# Fitting a helical minibinder to a DUF721 domain

The site on this DUF721 domain-containing protein, from an unclassified member of the Acidobacteriota, posed a mixed chemical problem. Its helices presented leucines, an isoleucine and a phenylalanine close to arginines, a glutamate and a partly polar loop. A binder had to cover the greasy surface without stripping water from charged groups and leaving them unpaired.

Target sequence: MIPIHDVLPTALAGLLRNAPLTPEKVAFAWRLAVGPATARATTVDLRDGVLHVRGKDAAWCREIERSAAEIRHRLNTSLGASLIRFISVEMQ

Starting minibinder, 87 residues: MSEKEELIKLYDKGLDLAEKAAKALIAEAKAGGISPKDEKLQDAKELIIELAELMLKQAKEVADKKTLKRYRKRVKKVRSLFKKAFA

In silico complex, binder last:
Amino acid sequence: MIPIHDVLPTALAGLLRNAPLTPEKVAFAWRLAVGPATARATTVDLRDGVLHVRGKDAAWCREIERSAAEIRHRLNTSLGASLIRFISVEMQ
Amino acid sequence: MSEKEELIKLYDKGLDLAEKAAKALIAEAKAGGISPKDEKLQDAKELIIELAELMLKQAKEVADKKTLKRYRKRVKKVRSLFKKAFA
Repeated sequence: MIPIHDVLPTALAGLLRNAPLTPEKVAFAWRLAVGPATARATTVDLRDGVLHVRGKDAAWCREIERSAAEIRHRLNTSLGASLIRFISVEMQ
Repeated sequence: MSEKEELIKLYDKGLDLAEKAAKALIAEAKAGGISPKDEKLQDAKELIIELAELMLKQAKEVADKKTLKRYRKRVKKVRSLFKKAFA
């Protein structure tokens, strides 16, 4: 498999950094960071430097928590600034 | 250049990227004989479509009616490329 989705986030980096900071941009950056499957199972809301993630499934939530530092770095890269200090995960 | 014009240029670039990425993904899948149902292929397809939809959604805040009509056609084009290739 050619890894288009592996290279697509890098190709998008400059594009996303210049887009207005909106809930939609944050949601798309989340999708890039965790992949479509995880993103479909979660919702996100960025408030005061904290990304609030709500998930339907305990296993998904635990995996997000385990990977939180890596996910945060990916998100801040896509968003073009150190906007996210912390990822808070809750089960719905 | 106004803030609106810069945003429209950005959204144009995003739609260009979505169209090019769709064509590249299709070409790679065909060359490799990859099933339309392949999970990684479907993930990449979804991401490309979502990029195009994001550009349109953000453009609704700044673009005039004519530009939005053109953007809707471009999003439909991206979806059509996948429909034709993987039908």

No experiment stands behind these structures or binding outcomes; all are predictions. Each change was made on the best design so far, called the template, and judged against it.

## E28→L

E28, on binder helix 1, rested against target I2. On the matter of E28→L, predicted binding was unaffected. The leucine only grazed target D6 and V7, while binder L25 traded target I4 for I2. Binder Y11 and L17 picked up target P20 and P9, respectively, so gains and losses may have cancelled.

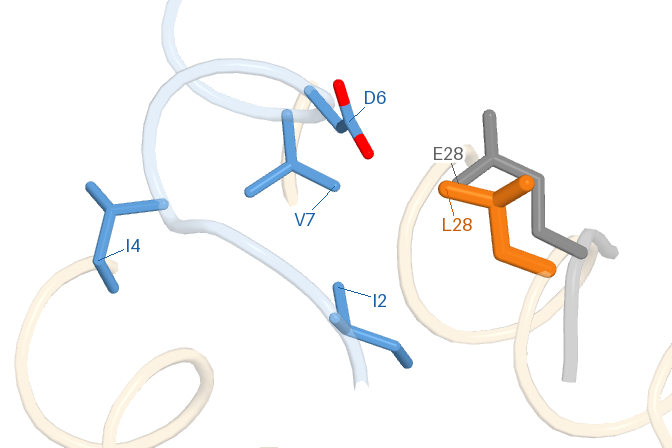
E28→L near target I2, I4, D6 and V7, with the old side chain gray, the new one orange and target residues blue. Dashes in these pictures mark polar contacts in a single prediction; some don't hold up in repeat predictions, and the text doesn't count them.

## I48→M

I48, on binder helix 2, just brushed target L8. The short version for I48→M was likely no change in computed binding. Methionine reached target I4, but the cost of ordering a flexible side chain may have offset that contact.

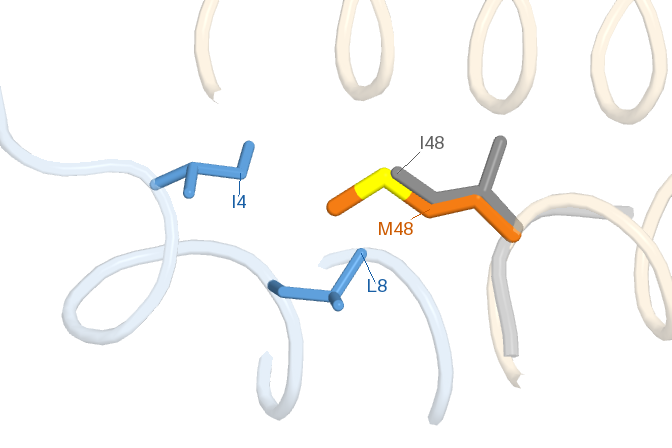
I48→M with target I4 and L8.

## E28→M

Here the binder glutamate beside target I2 became methionine. Under E28→M, modelled affinity hardly moved. Methionine lay against target D6 and V7, the surrounding contacts shifted as they had with leucine, and binder L47 lost target L8. Extra hydrophobic surface here seemed to rearrange the packing without improving it.

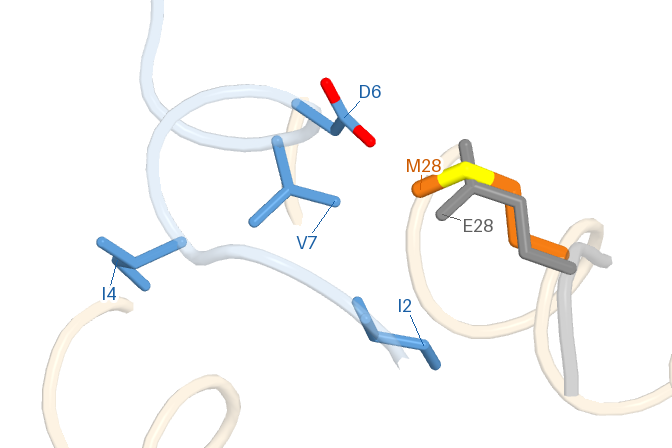
E28→M with target I2, I4, D6 and V7.

## D43→G

D43, on binder helix 2, sat against target P36. The D43→G mutant looked like a step backward in the predictions. No reliable bound arrangement emerged, so there were no new contacts to read. Glycine removes the side chain and favors helix fraying, either of which could have mattered.

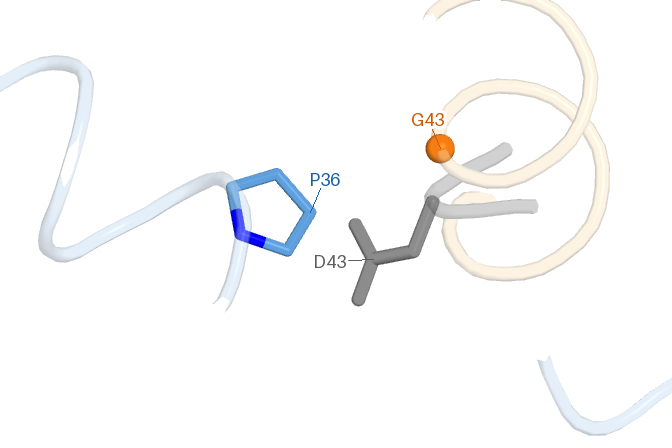
D43→G with target P36.

## E3→A

E3, near the beginning of binder helix 1, had no persistent contact with the target. Variant E3→A was predicted to preserve affinity. Alanine made no lasting contact either, which suggested that the position lay too far from the interface to matter much.

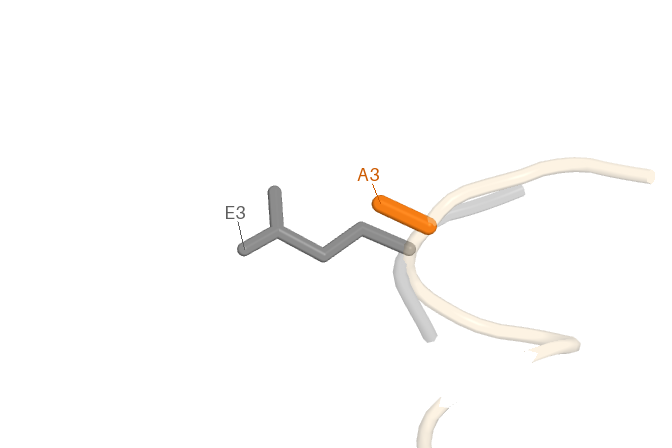
E3→A, with no target residue near enough to draw.

## L10→M

L10, on binder helix 1, nestled among target L15, N18 and A19. In the L10→M variant, predicted recognition of the target was poorer than in the template. The complex could not be modelled with confidence. Methionine is also hydrophobic, so the loss of leucine's branched shape was a plausible cause.

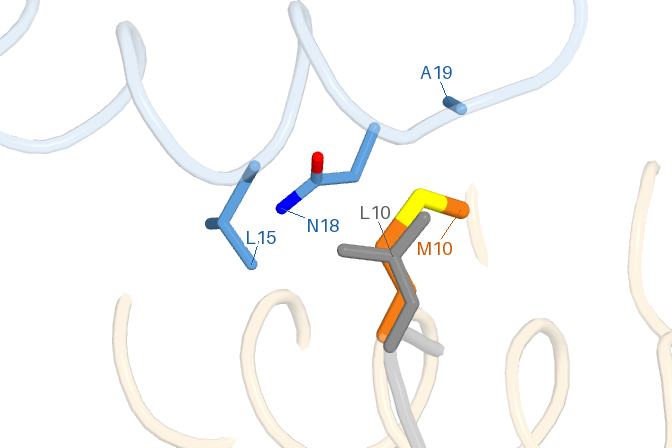
L10→M with target L15, N18 and A19.

## K40→Q

K40, early in binder helix 2, leaned on target M1. With K40→Q, computed binding was essentially unaffected. Glutamine made only a glancing contact with target I2, so the lysine's hold on the target's N-terminus had probably been worth little.

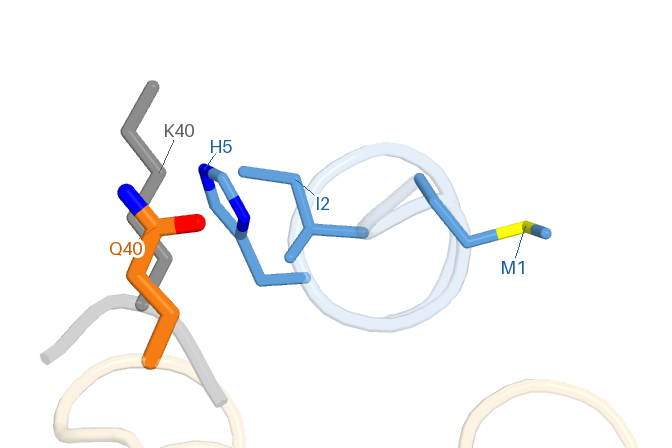
K40→Q with target M1, I2 and H5.

## L10→A

This change cut back the binder leucine that touched target L15, N18 and A19. In short, the prediction for L10→A was likely worse binding. The binder's placement was too uncertain to assign contacts, but a lone methyl group presumably could not fill the space that leucine had occupied.

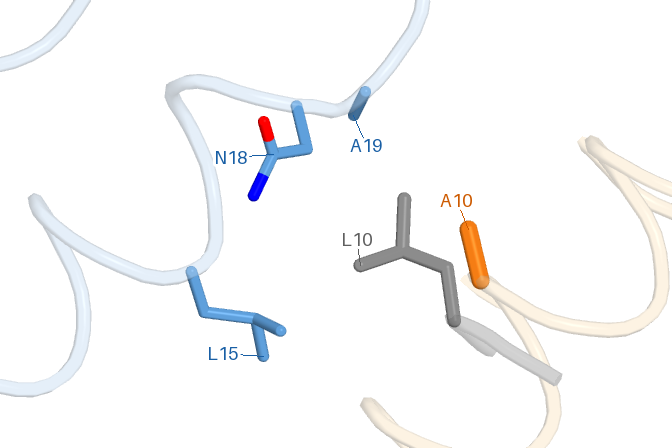
L10→A with target L15, N18 and A19.

## E50→M

E50, on binder helix 2, lay across target F28 and R31 and formed a salt bridge with that arginine. Under E50→M, expected affinity stayed about level. Methionine gave up the ion pair but still covered both residues, and binder L17 gained target L8. Nonpolar packing may have compensated for the missing charge.

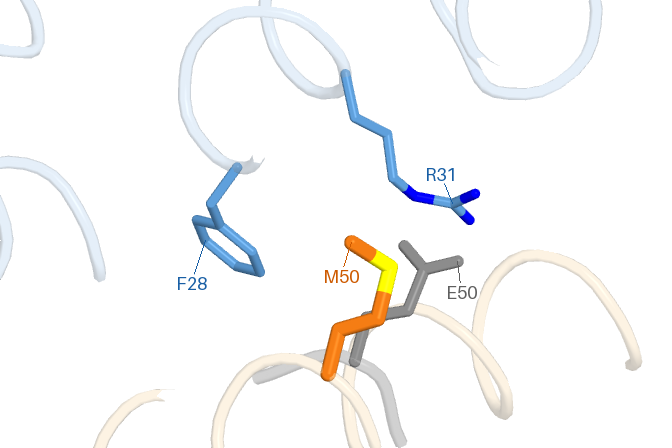
E50→M with target F28 and R31.

## K40→E

This change reversed the charge of the binder lysine next to target M1. Honestly, the K40→E mutant looked like a wash in the calculations. Glutamate settled against target H5, and binder Y11 gained target P20. With lysine, glutamine and glutamate faring alike, charge seemed unimportant here. The starting design remained the template.

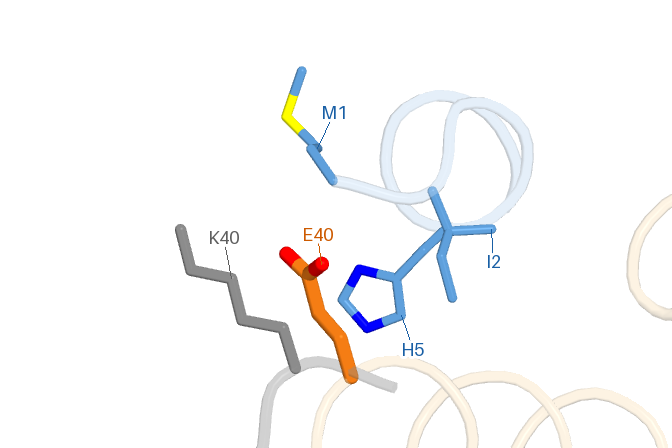
K40→E with target M1, I2 and H5.

## E61→R

E61, far along binder helix 2, had no regular partner on the target. Variant E61→R was predicted to enhance affinity greatly, and it became the template. Arginine lay against target T22 and formed a salt bridge with target E24. The likely explanation was that a long, positive side chain could reach and pair with a carboxylate that the original glutamate would have tended to repel.

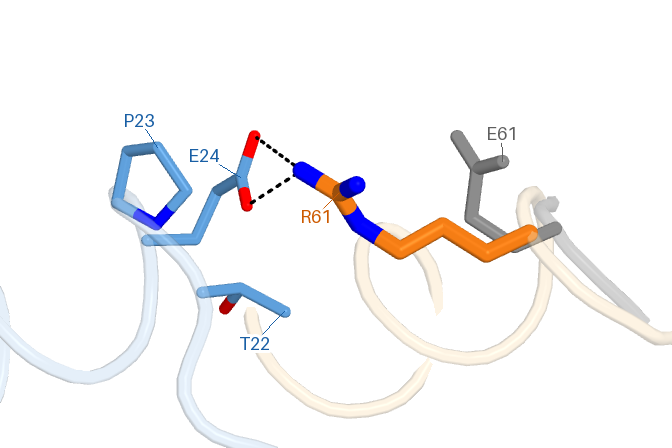
E61→R with target T22, P23 and E24.

## A44→T

In the new template, A44 on binder helix 2 touched target H5. In the A44→T variant, modelled recognition of the target improved, and the change was carried forward with R61. Threonine lightly brushed target I4 and L8, while binder L17 gained contact with target L8. A little more bulk may have snugged the fit, although such faint contacts did not fully explain the gain.

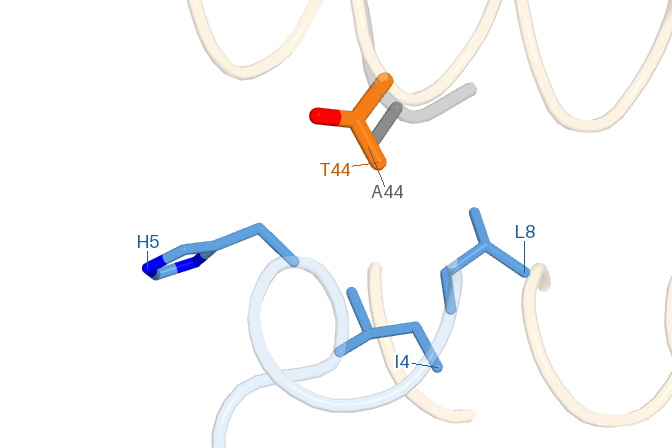
A44→T with target I4, H5 and L8.

## L10→I

Binder L10, still seated against target L15, N18 and A19, was replaced by its isomer. With L10→I, predicted binding suffered. Isoleucine kept target N18 and A19 but lost L15, and a backbone hydrogen bond between binder D43 and target R31 disappeared. Since methionine and alanine had also fared worse, this patch appeared to need leucine's particular combination of reach and branching.

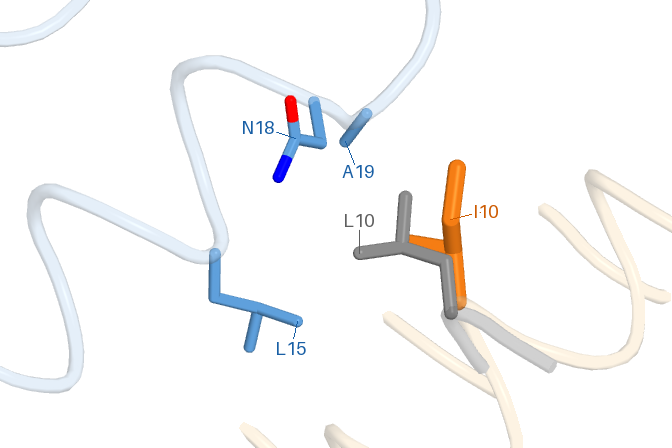
L10→I with target L15, N18 and A19.

## E46→D

E46, on binder helix 2, formed a salt bridge with target R40. The short version for E46→D was likely no change in predicted binding. The shorter aspartate lost that bridge and only skimmed target R31, while binder L47 lost target L12. The ion pair may have contributed little, as is common when water competes for both charges.

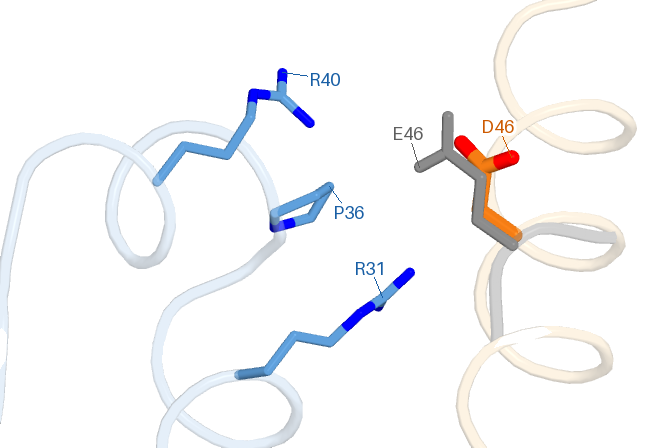
E46→D with target R31, P36 and R40.

## E50→I

Binder E50 still covered target F28 and R31 and paired with the arginine's charge. Under E50→I, computed affinity moved downward. Isoleucine touched both residues without the salt bridge, and binder Y11 lost target P20. New bridges from binder E46 to target R31 and binder K57 to target E24 did not rescue it. Methionine had been tolerated, albeit on the earlier template, so isoleucine's short, β-branched shape was a likelier cause than lost charge alone.

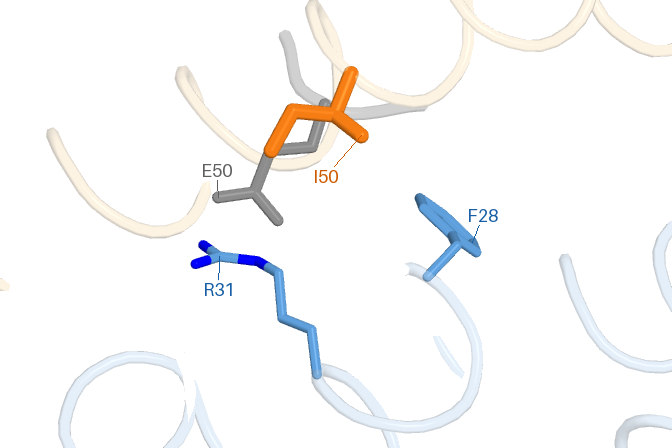
E50→I with target F28 and R31.

## E50→D

This change kept the acid facing target F28 and R31 but removed a methylene. The E50→D mutant looked like a step backward in modelled binding. Aspartate retained both contacts and the salt bridge, yet target R31 lost its backbone hydrogen bond with binder D43 and its packing with binder L47. Taken together, the changes at position 50 suggested that a long, flexible side chain mattered more than charge.

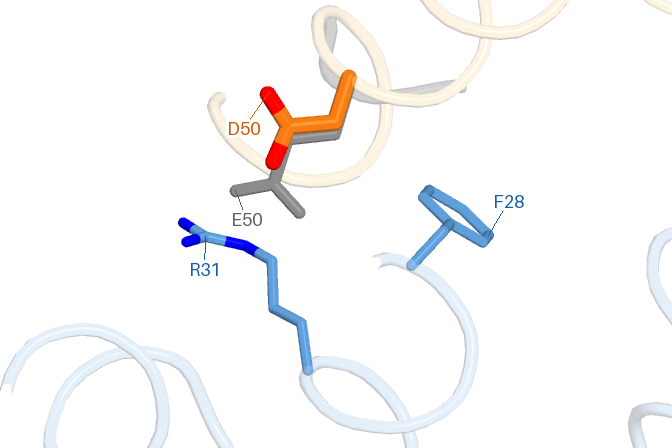
E50→D with target F28 and R31.

## Y11→I

Y11, on binder helix 1, rested on target P20 in this template. Variant Y11→I was predicted to lower affinity sharply. Isoleucine found no stable contact, and binder Q58 lost both its hydrogen bond to the target P20 backbone and its packing against target T22. At the other end, binder I34 and K40 gained target I2, and binder T44 hydrogen-bonded to target H5. Aromatic rings stack well on proline, so removing this one may have loosened the grip on the whole loop.

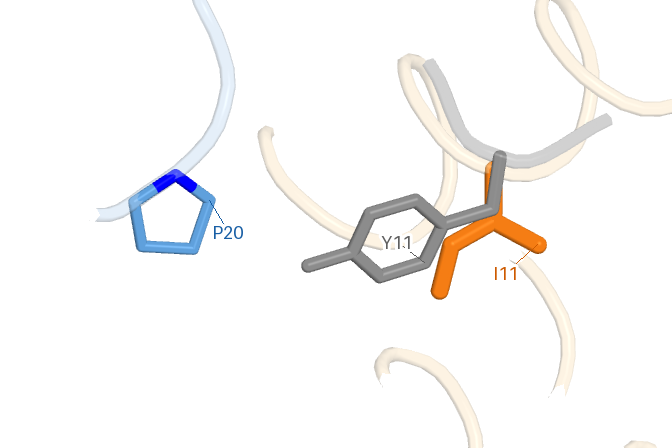
Y11→I with target P20.

## K13→R

K13, on binder helix 1, made only marginal contact with target L15. In the K13→R variant, predicted recognition was about equal to the template's. Arginine grazed the same leucine, and exchanging one long cation for another at the rim probably altered little.

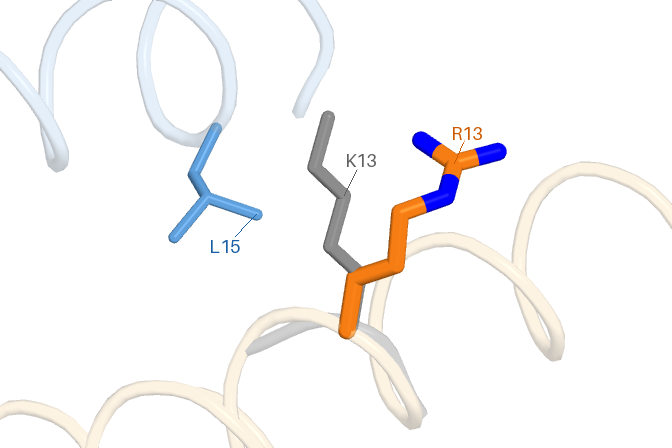
K13→R with target L15.

## A24→I

A24, on binder helix 1, scarcely reached target I4. On the matter of A24→I, predicted binding improved, and the change was kept. Isoleucine packed against target I4 as binder A21 relinquished it. Binder L17 also gained target L12, and binder I34 and K40 gained target I2. The larger hydrophobe probably filled space that alanine had left open.

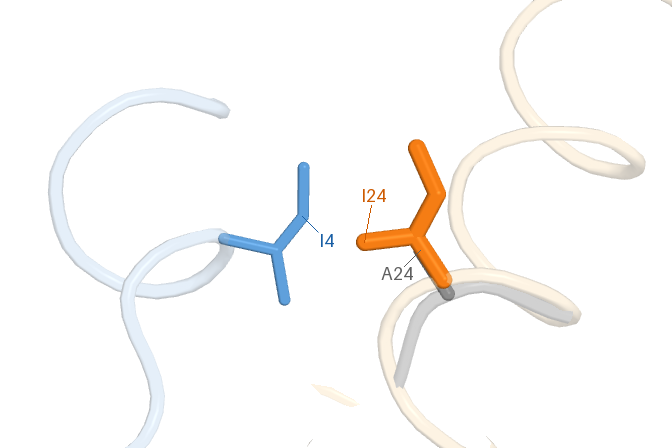
A24→I with target I4.

## A24→I/A44→T/E61→R

The best design combined these three changes. Its predicted binding ranked far above that of the starting design, and its interface was modelled with confidence.

Final sequence: MSEKEELIKLYDKGLDLAEKAAKILIAEAKAGGISPKDEKLQDTKELIIELAELMLKQAKRVADKKTLKRYRKRVKKVRSLFKKAFA

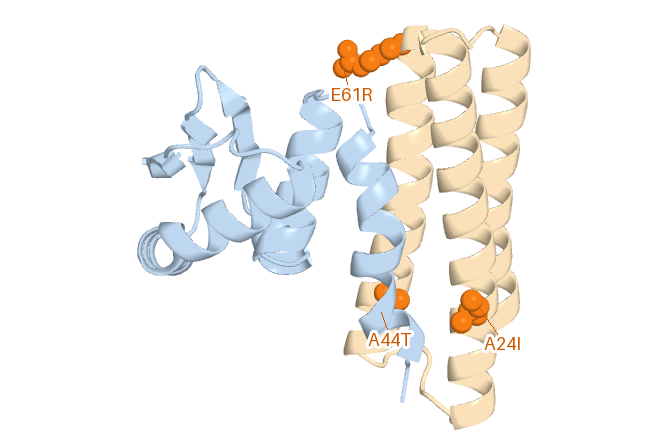
The whole final complex, with the target pale blue, the binder pale orange and the side chains of A24→I/A44→T/E61→R as orange spheres.

## What this target wants from a binder

The predictions favored a hydrophobic face spread over two helices. In the final model, binder L17 covered target A11, L12 and L15, while binder L47, L51 and L54 gathered around target F28, although these positions were never varied. Near the target's N-terminus, more bulk than alanine was preferred: isoleucine at binder position 24 against target I4, and threonine at 44, which hydrogen-bonded to target H5 in the final model.

The largest predicted effects lay around target P20 to E24. There the models favored arginine at binder position 61, opposite target E24, and tyrosine over isoleucine at 11, even though the ring's contact with target P20 was not a steady feature of the final model. Nearby, binder Q58 supplied hydrogen bonds to the loop, and leucine outperformed every alternative tried at binder position 10.

Opposite target F28 and R31, the predictions favored a long side chain at binder position 50, either glutamate or, on the starting template, methionine. They were indifferent to the changes tried at binder positions 3, 13, 28, 40, 46 and 48. They argued against glycine at 43, short or β-branched residues at 50, reshaping L10, removing the ring at 11 and leaving an acid at 61.